The starting design is an antibody Fv, a pair of heavy and light variable domains, set against a DUF1508 domain-containing protein from Xanthomonas vesicatoria.

Target sequence: MSSPLPTAASVLGLCDDFHVETLEMQVSDSSMWTSTVYIFHVRRSGPLLTIENAGRAEYRDDARRQAVAAGLAAIADIDPADY

Starting design: VH: QVQLVQSGAEVKKPGASVKVSCKASGYTFTKGAIHWVRQAPGQRPEWMGWIEPKMGVTKYSQKFQDRVNLTRDTSASTVFMELINLRFEDTAIYYCIRSIGGGPWGQGTLVTVSS VL: EIVLTQSPLSLPVTLGQPASISCRSSQDVQDSNGNNYLNWFQQRPGQSPRRLIYKISNRDSGVPDRFSGSGSGTDFTLRISRVEAEDIGVYYCMQYRGLTLTFGQGTRLEIK

Residues are numbered sequentially along each chain, not by an antibody scheme. All structures and binding outcomes here are computed, with no measured affinities behind them.

The heavy chain lies along the target helix that runs from R65 to D77. Heavy A33, W50, E52, M55 and V57 cover it, heavy S99 and I100 hydrogen-bond to target D77, and heavy K31 reaches aside to target D16. The light chain meets the target strand at L48 to T50 through CDR-L1, and the acidic residues D79 and D82 through light Y54 and K55. Each new design is made from the best so far, the working design, and compared with it.

Design 1 makes heavy E52D, shortening a CDR-H2 glutamate that packs against target A69, L72 and A73. It comes out far behind in the prediction. The model cannot place the antibody with confidence. Since the charge is unchanged, the glutamate's reach probably matters.

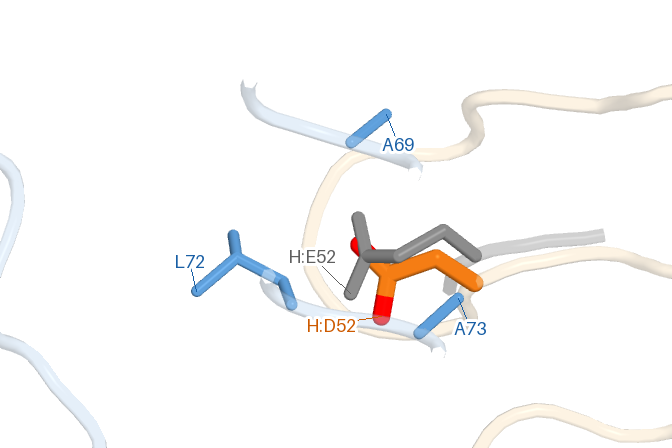
Heavy E52D overlaid on the earlier pose near target A69, L72 and A73, with the old side chain gray, the new one orange and target residues blue. The close-ups each come from a single predicted structure, whose polar contacts are dashed; only those that persist from model to model count as bonds in the text.

Design 2 makes heavy K54N in the same loop, where the lysine only grazes target L14 and L72. Predicted binding is about level. The asparagine still brushes L72, and the position seems too peripheral for the lost charge to count.

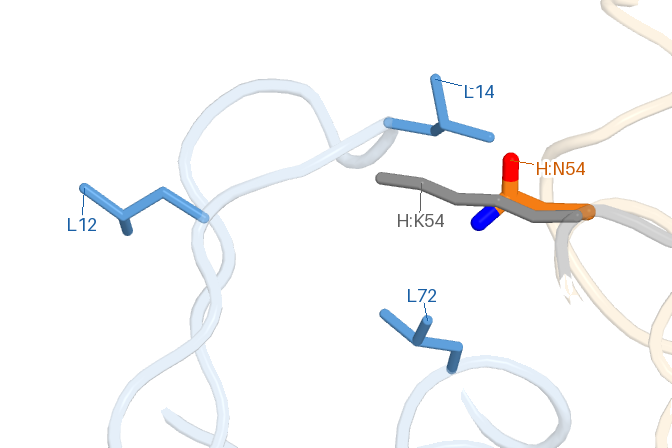
Heavy K54N beside target L12, L14 and L72.

Design 3 tries heavy E52M, putting an uncharged side chain of similar length in place of the glutamate on target A69, L72 and A73. The edit is predicted to diminish binding greatly, and no reliable pose emerges. Neither charge nor length alone suffices, so the site may need both, though the contacts do not show why.

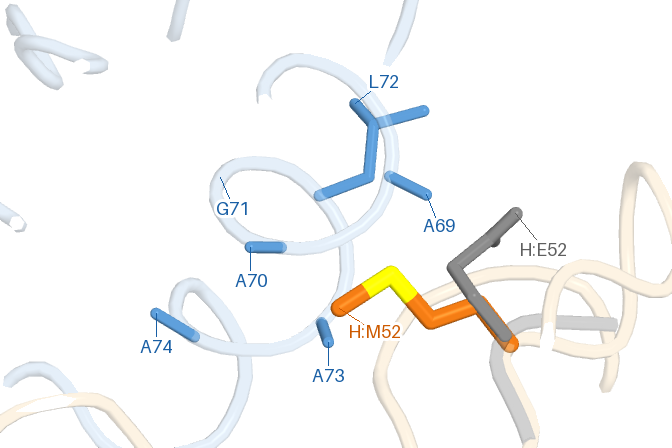
Heavy E52M overlaid on the earlier pose, with target A69 through A74.

Design 4 makes light N33V. This CDR-L1 asparagine hydrogen-bonds to target T50, including its backbone. The design comes out ahead in the prediction and becomes the working design. The valine packs against target P47 and L49, while light D31 takes up a bond to the T50 backbone. Light L99 gains target I51, and light Y37 loses L49. A small hydrophobic side chain plausibly suits this greasy patch, especially when a neighbor can satisfy the backbone.

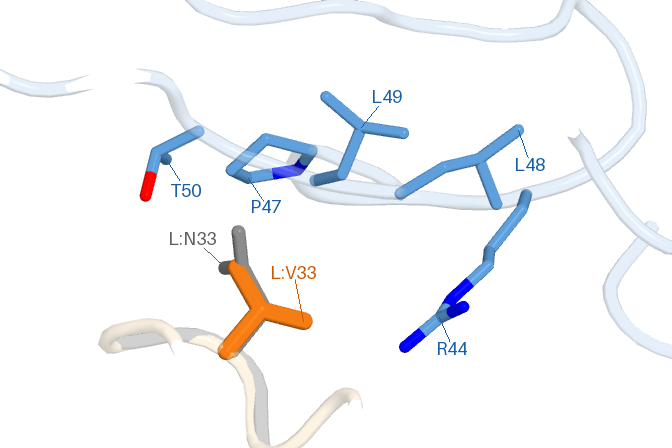
Light N33V near target R44 and P47 through T50.

Design 5 combines heavy W50K, heavy I100L and light Y54K. The tryptophan covers target A69, A70 and A73, the isoleucine packs on D77 and bonds to it through the backbone, and the tyrosine skims D79. Together the edits are predicted to diminish binding. The antibody shifts: heavy K50 pairs with target D77, light K54 pairs with D82, and heavy L100 meets L49 and D77. Heavy A33 slides from A73 toward A76, and heavy E52 leaves A69 and L72. The new salt bridges apparently fail to repay the lost helix packing, but no single edit can be blamed.

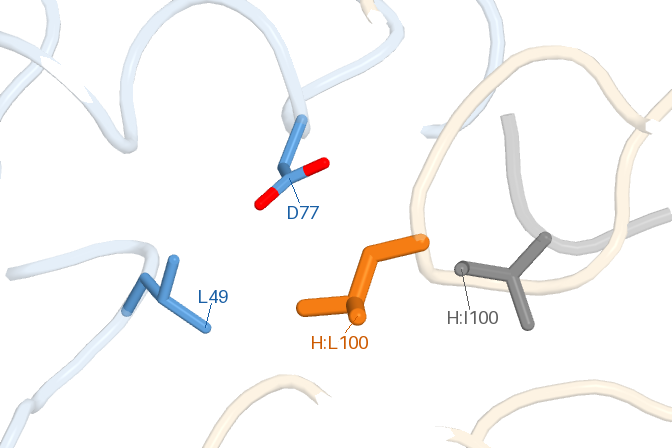
Heavy I100L near target L49 and D77, with the old binder overlaid on the new pose.

Design 6 brings together heavy W50S, light S32G and light L99N. The tryptophan rests on the target's helix alanines, the serine lightly touches target T50 and E52, and the leucine packs against I51, A73 and A74. In the prediction, this design falls far behind. Heavy S50 and light G32 find no lasting contact, light N99 keeps only I51, and the antibody slips as in design 5. Stripping hydrophobic cover from the helix is a likely cause.

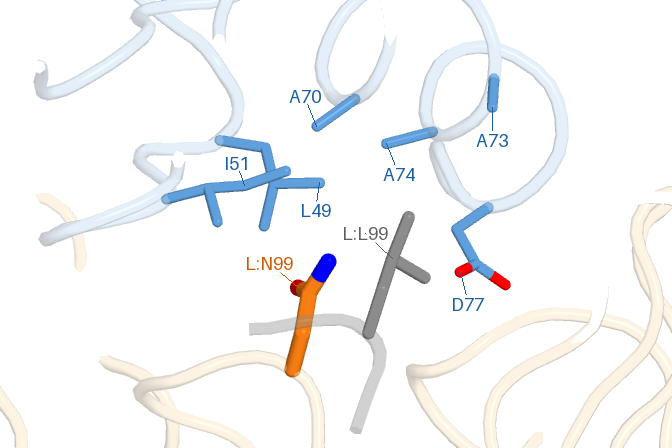
Light L99N among target L49, I51, A70, A73, A74 and D77.

Design 7 makes heavy K31W, heavy A33R and light L99M. The lysine touches target C15 and forms a salt bridge with D16, the alanine sits against A73, and the leucine lies on I51, A73 and A74. A large drop in binding is predicted, and the pose becomes uncertain. Losing the salt bridge or crowding an arginine against the helix could each explain it.

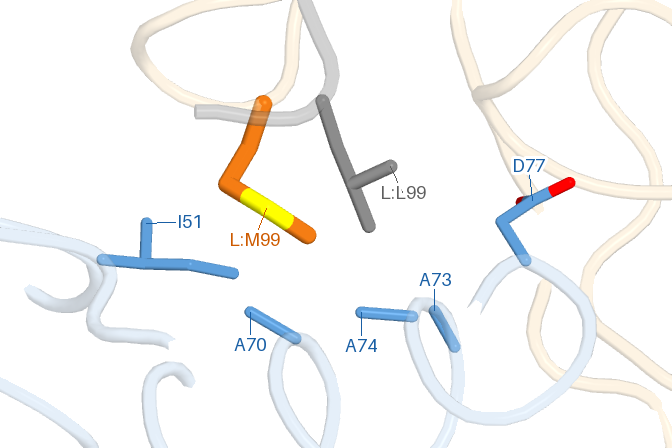
Light L99M overlaid on the earlier pose near target I51, A70, A73, A74 and D77.

Design 8 makes heavy S99G in CDR-H3, where the serine now only brushes target A76 and D77. The prediction is essentially unchanged. Glycine makes the same faint contacts, although light V33 loses target P47. The serine side chain appears to add little in this setting.

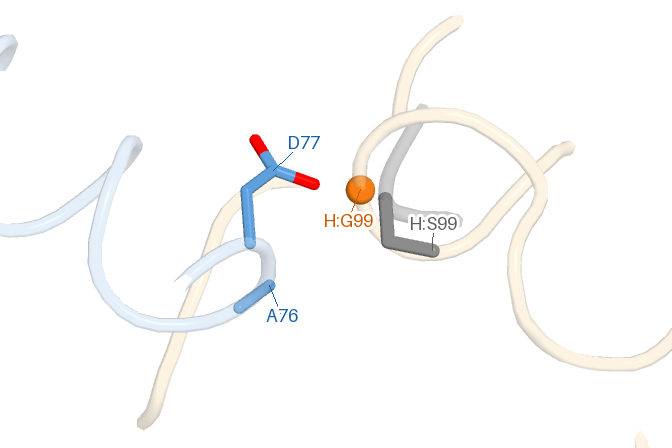
Heavy S99G beside target A76 and D77.

Design 9 makes heavy I100G, removing a side chain that packs on target D77 while its backbone bonds to that residue. The edit is predicted to boost binding, and this becomes the working design. The backbone bond survives, heavy S99 settles against target A76, and light Y96 packs on D77. Removing bulk probably lets the surrounding loops close around the aspartate.

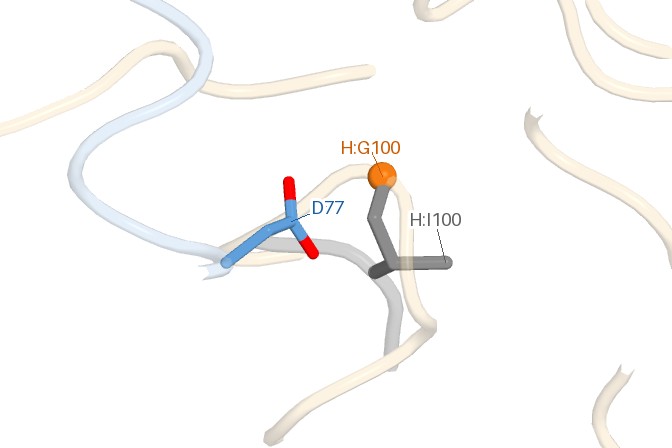
Heavy I100G beside target D77.

Design 10 makes heavy G101R at the next glycine, whose backbone also bonds to target D77. This comes out well behind in the prediction, by a large margin. The arginine touches D77 without forming a salt bridge, the backbone bond disappears, and heavy W50 and E52 lose target A69. The loop seems to need glycine's small size or flexibility here.

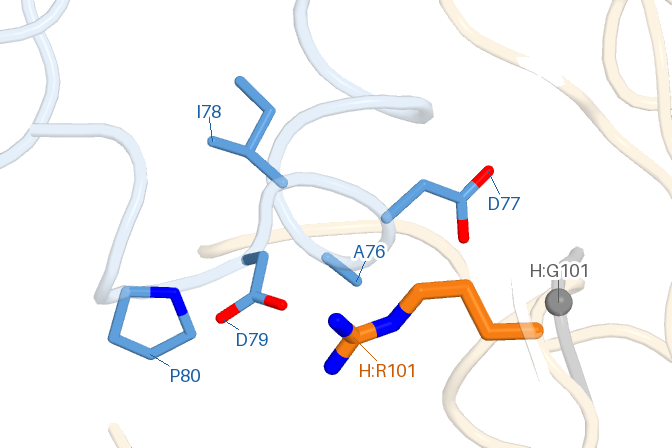
Heavy G101R near target A76 through P80.

Design 11 combines heavy A33L, light Y37D and light Y54N. The alanine packs on target A73 and shares a backbone hydrogen bond with it, Y37 grazes target L49 and T50, and Y54 bonds to D79. The set is predicted to diminish binding sharply, leaving no trustworthy pose. As in design 7, heavy A33 grows, which suggests crowding, but neither design isolates that edit.

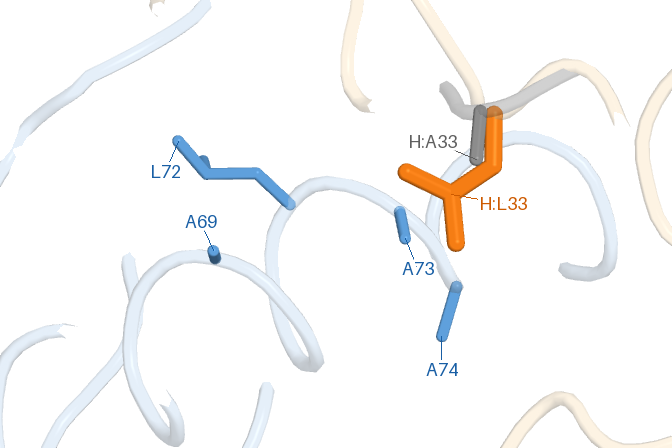
Heavy A33L overlaid on the earlier pose near target A69, L72, A73 and A74.

Design 12 makes heavy G32A, light S32K and light Y54R. The glycine lies loosely by target L72, A73 and A76, the serine skims T50, and the framework tyrosine hydrogen-bonds to D79. The trio comes out ahead in the prediction and is carried forward as the working design. Light K32 forms a salt bridge with target E52, and light R54 forms one with D79. Light K55 now engages D79 and the D77 backbone, and light L99 adds A70. Heavy A32 only grazes A76, and heavy A33 loses its backbone bond. Matching the target's acidic edges is a reasonable explanation, though the credit belongs to the set.

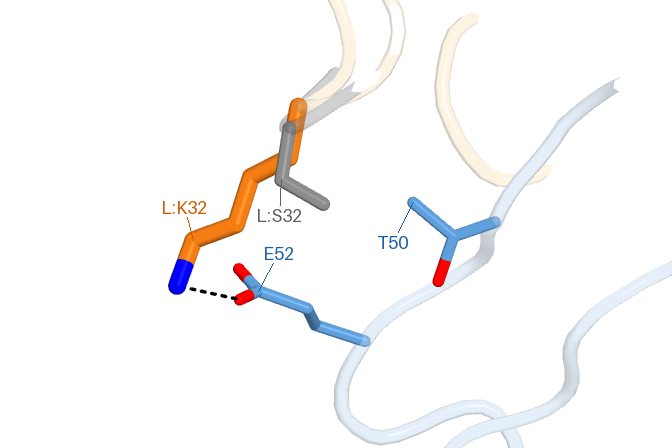
Light S32K near target T50 and E52.

Design 13 makes light K55L in CDR-L2, replacing the lysine that holds target D79 and the D77 backbone. Binding is predicted to diminish steeply. The leucine rests against target D82, to which light R54 and N58 also make new bonds. These seem poor compensation, since leucine offers an acidic surface neither a charge nor a side-chain hydrogen bond.

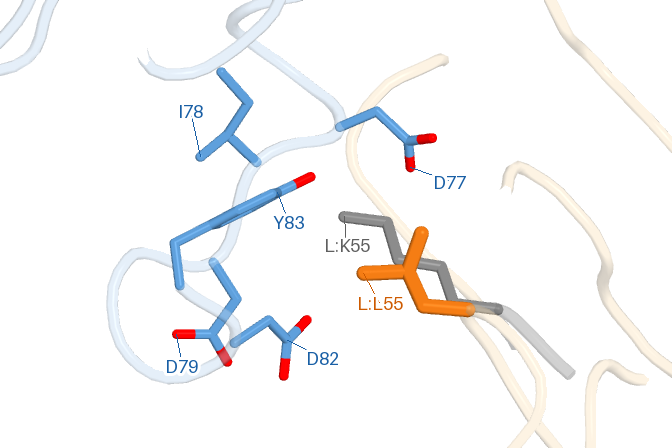
Light K55L near target D77, I78, D79, D82 and Y83.

Design 14 makes heavy G100R, at the glycine whose backbone bonds to target D77. It finishes behind the working design in the prediction. The arginine forms a salt bridge with D77 and packs on target I51, but heavy A33 and W50 lose A73, and W50 also loses A69. Bulk here may lever the heavy chain off the helix, consistent with glycine's edge over isoleucine.

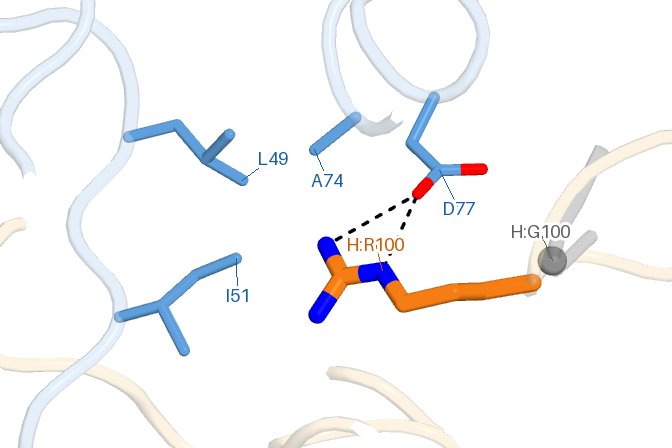
Heavy G100R among target L49, I51, A74 and D77.

Design 15 makes heavy W50I alone, exchanging the ring over target A69, A70 and A73 for a smaller hydrophobic group. The prediction puts it far behind. Isoleucine touches target D77 instead, heavy A33 moves toward A76, heavy E52 leaves A69, and heavy K31 loses its salt bridge to D16. Lysine, serine and isoleucine all accompany similar slippage, suggesting that the broad ring holds the antibody in register on the helix.

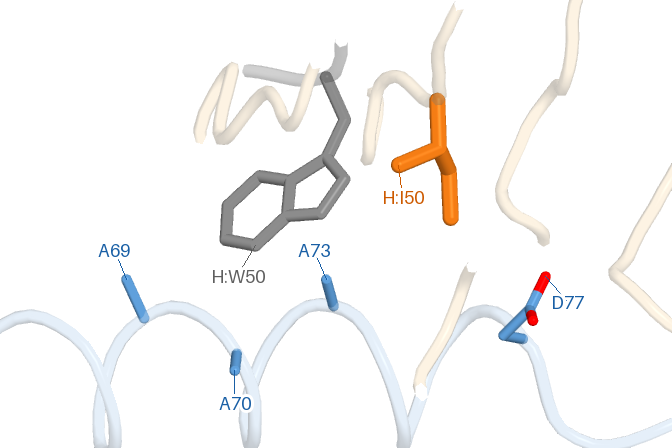
Heavy W50I near target A69, A70, A73 and D77.

Design 16 makes light Y96M in CDR-L3, where the tyrosine packs against target D77. This edit is predicted to diminish binding. Methionine hardly reaches the aspartate, heavy S99 and G101 lose their hydrogen bonds to it, and heavy W50 loses A73. The rigid ring probably braces the pocket around D77.

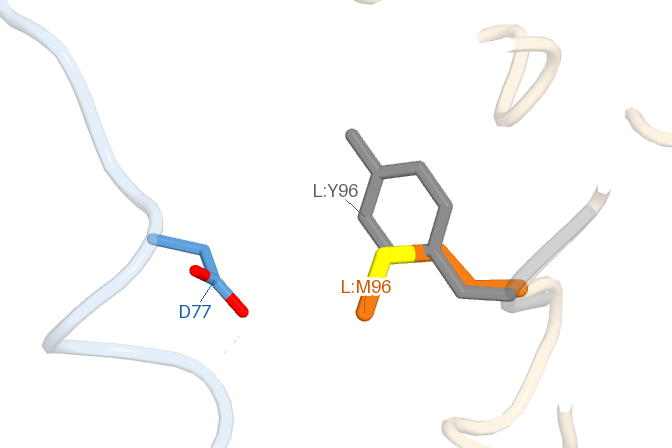
Light Y96M beside target D77.

Design 17 makes light N35M, replacing an asparagine that bonds to the backbone of target L48. The two designs are roughly tied in the prediction, so the working design stays. Methionine packs on target L49, and the nearby contacts adjust. Hydrophobic packing seems to offset the lost hydrogen bond.

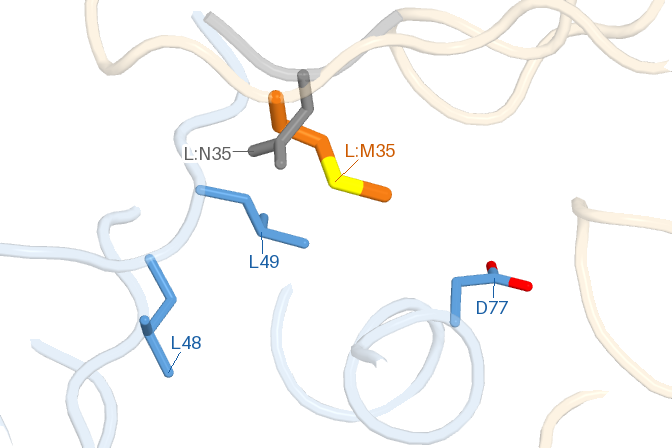
Light N35M near target L48, L49 and D77.

The best overall is design 12, which carries heavy G32A and I100G with light S32K, N33V and Y54R. It comes out far ahead of the starting design in the prediction, and its interface is modelled with confidence.

Final design: VH: QVQLVQSGAEVKKPGASVKVSCKASGYTFTKAAIHWVRQAPGQRPEWMGWIEPKMGVTKYSQKFQDRVNLTRDTSASTVFMELINLRFEDTAIYYCIRSGGGGPWGQGTLVTVSS VL: EIVLTQSPLSLPVTLGQPASISCRSSQDVQDKVGNNYLNWFQQRPGQSPRRLIRKISNRDSGVPDRFSGSGSGTDFTLRISRVEAEDIGVYYCMQYRGLTLTFGQGTRLEIK

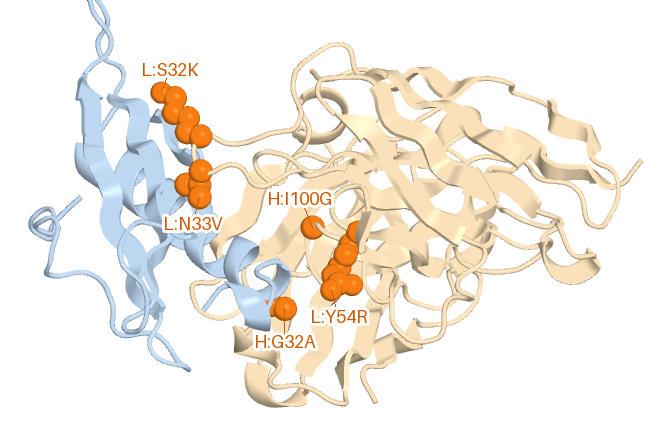
The final complex, with the target pale blue, the binder pale orange and the side chains that differ from the start as orange spheres.

For this target, the predictions favor close cover of the alanine-rich helix: a broad tryptophan at heavy 50, glutamate at heavy 52, and probably a small residue at heavy 33. Heavy M55, heavy V57 and light L99 complete that cover, though none is tested alone. Target D77 is best held by the backbones of glycines at heavy 100 and 101, with an aromatic ring at light 96. A small hydrophobic residue at light 33 suits target P47 and L49.

Around this core, the predictions favor positive side chains facing the target's acids, most clearly lysine at light 55 and, with less certainty, heavy K31, light K32 and light R54. Heavy 54, heavy 99 and light 35 tolerate the edits tried. What they disfavor is shrinking the tryptophan, replacing heavy E52, crowding the CDR-H3 glycines, or gaining a salt bridge at the expense of packing on the helix.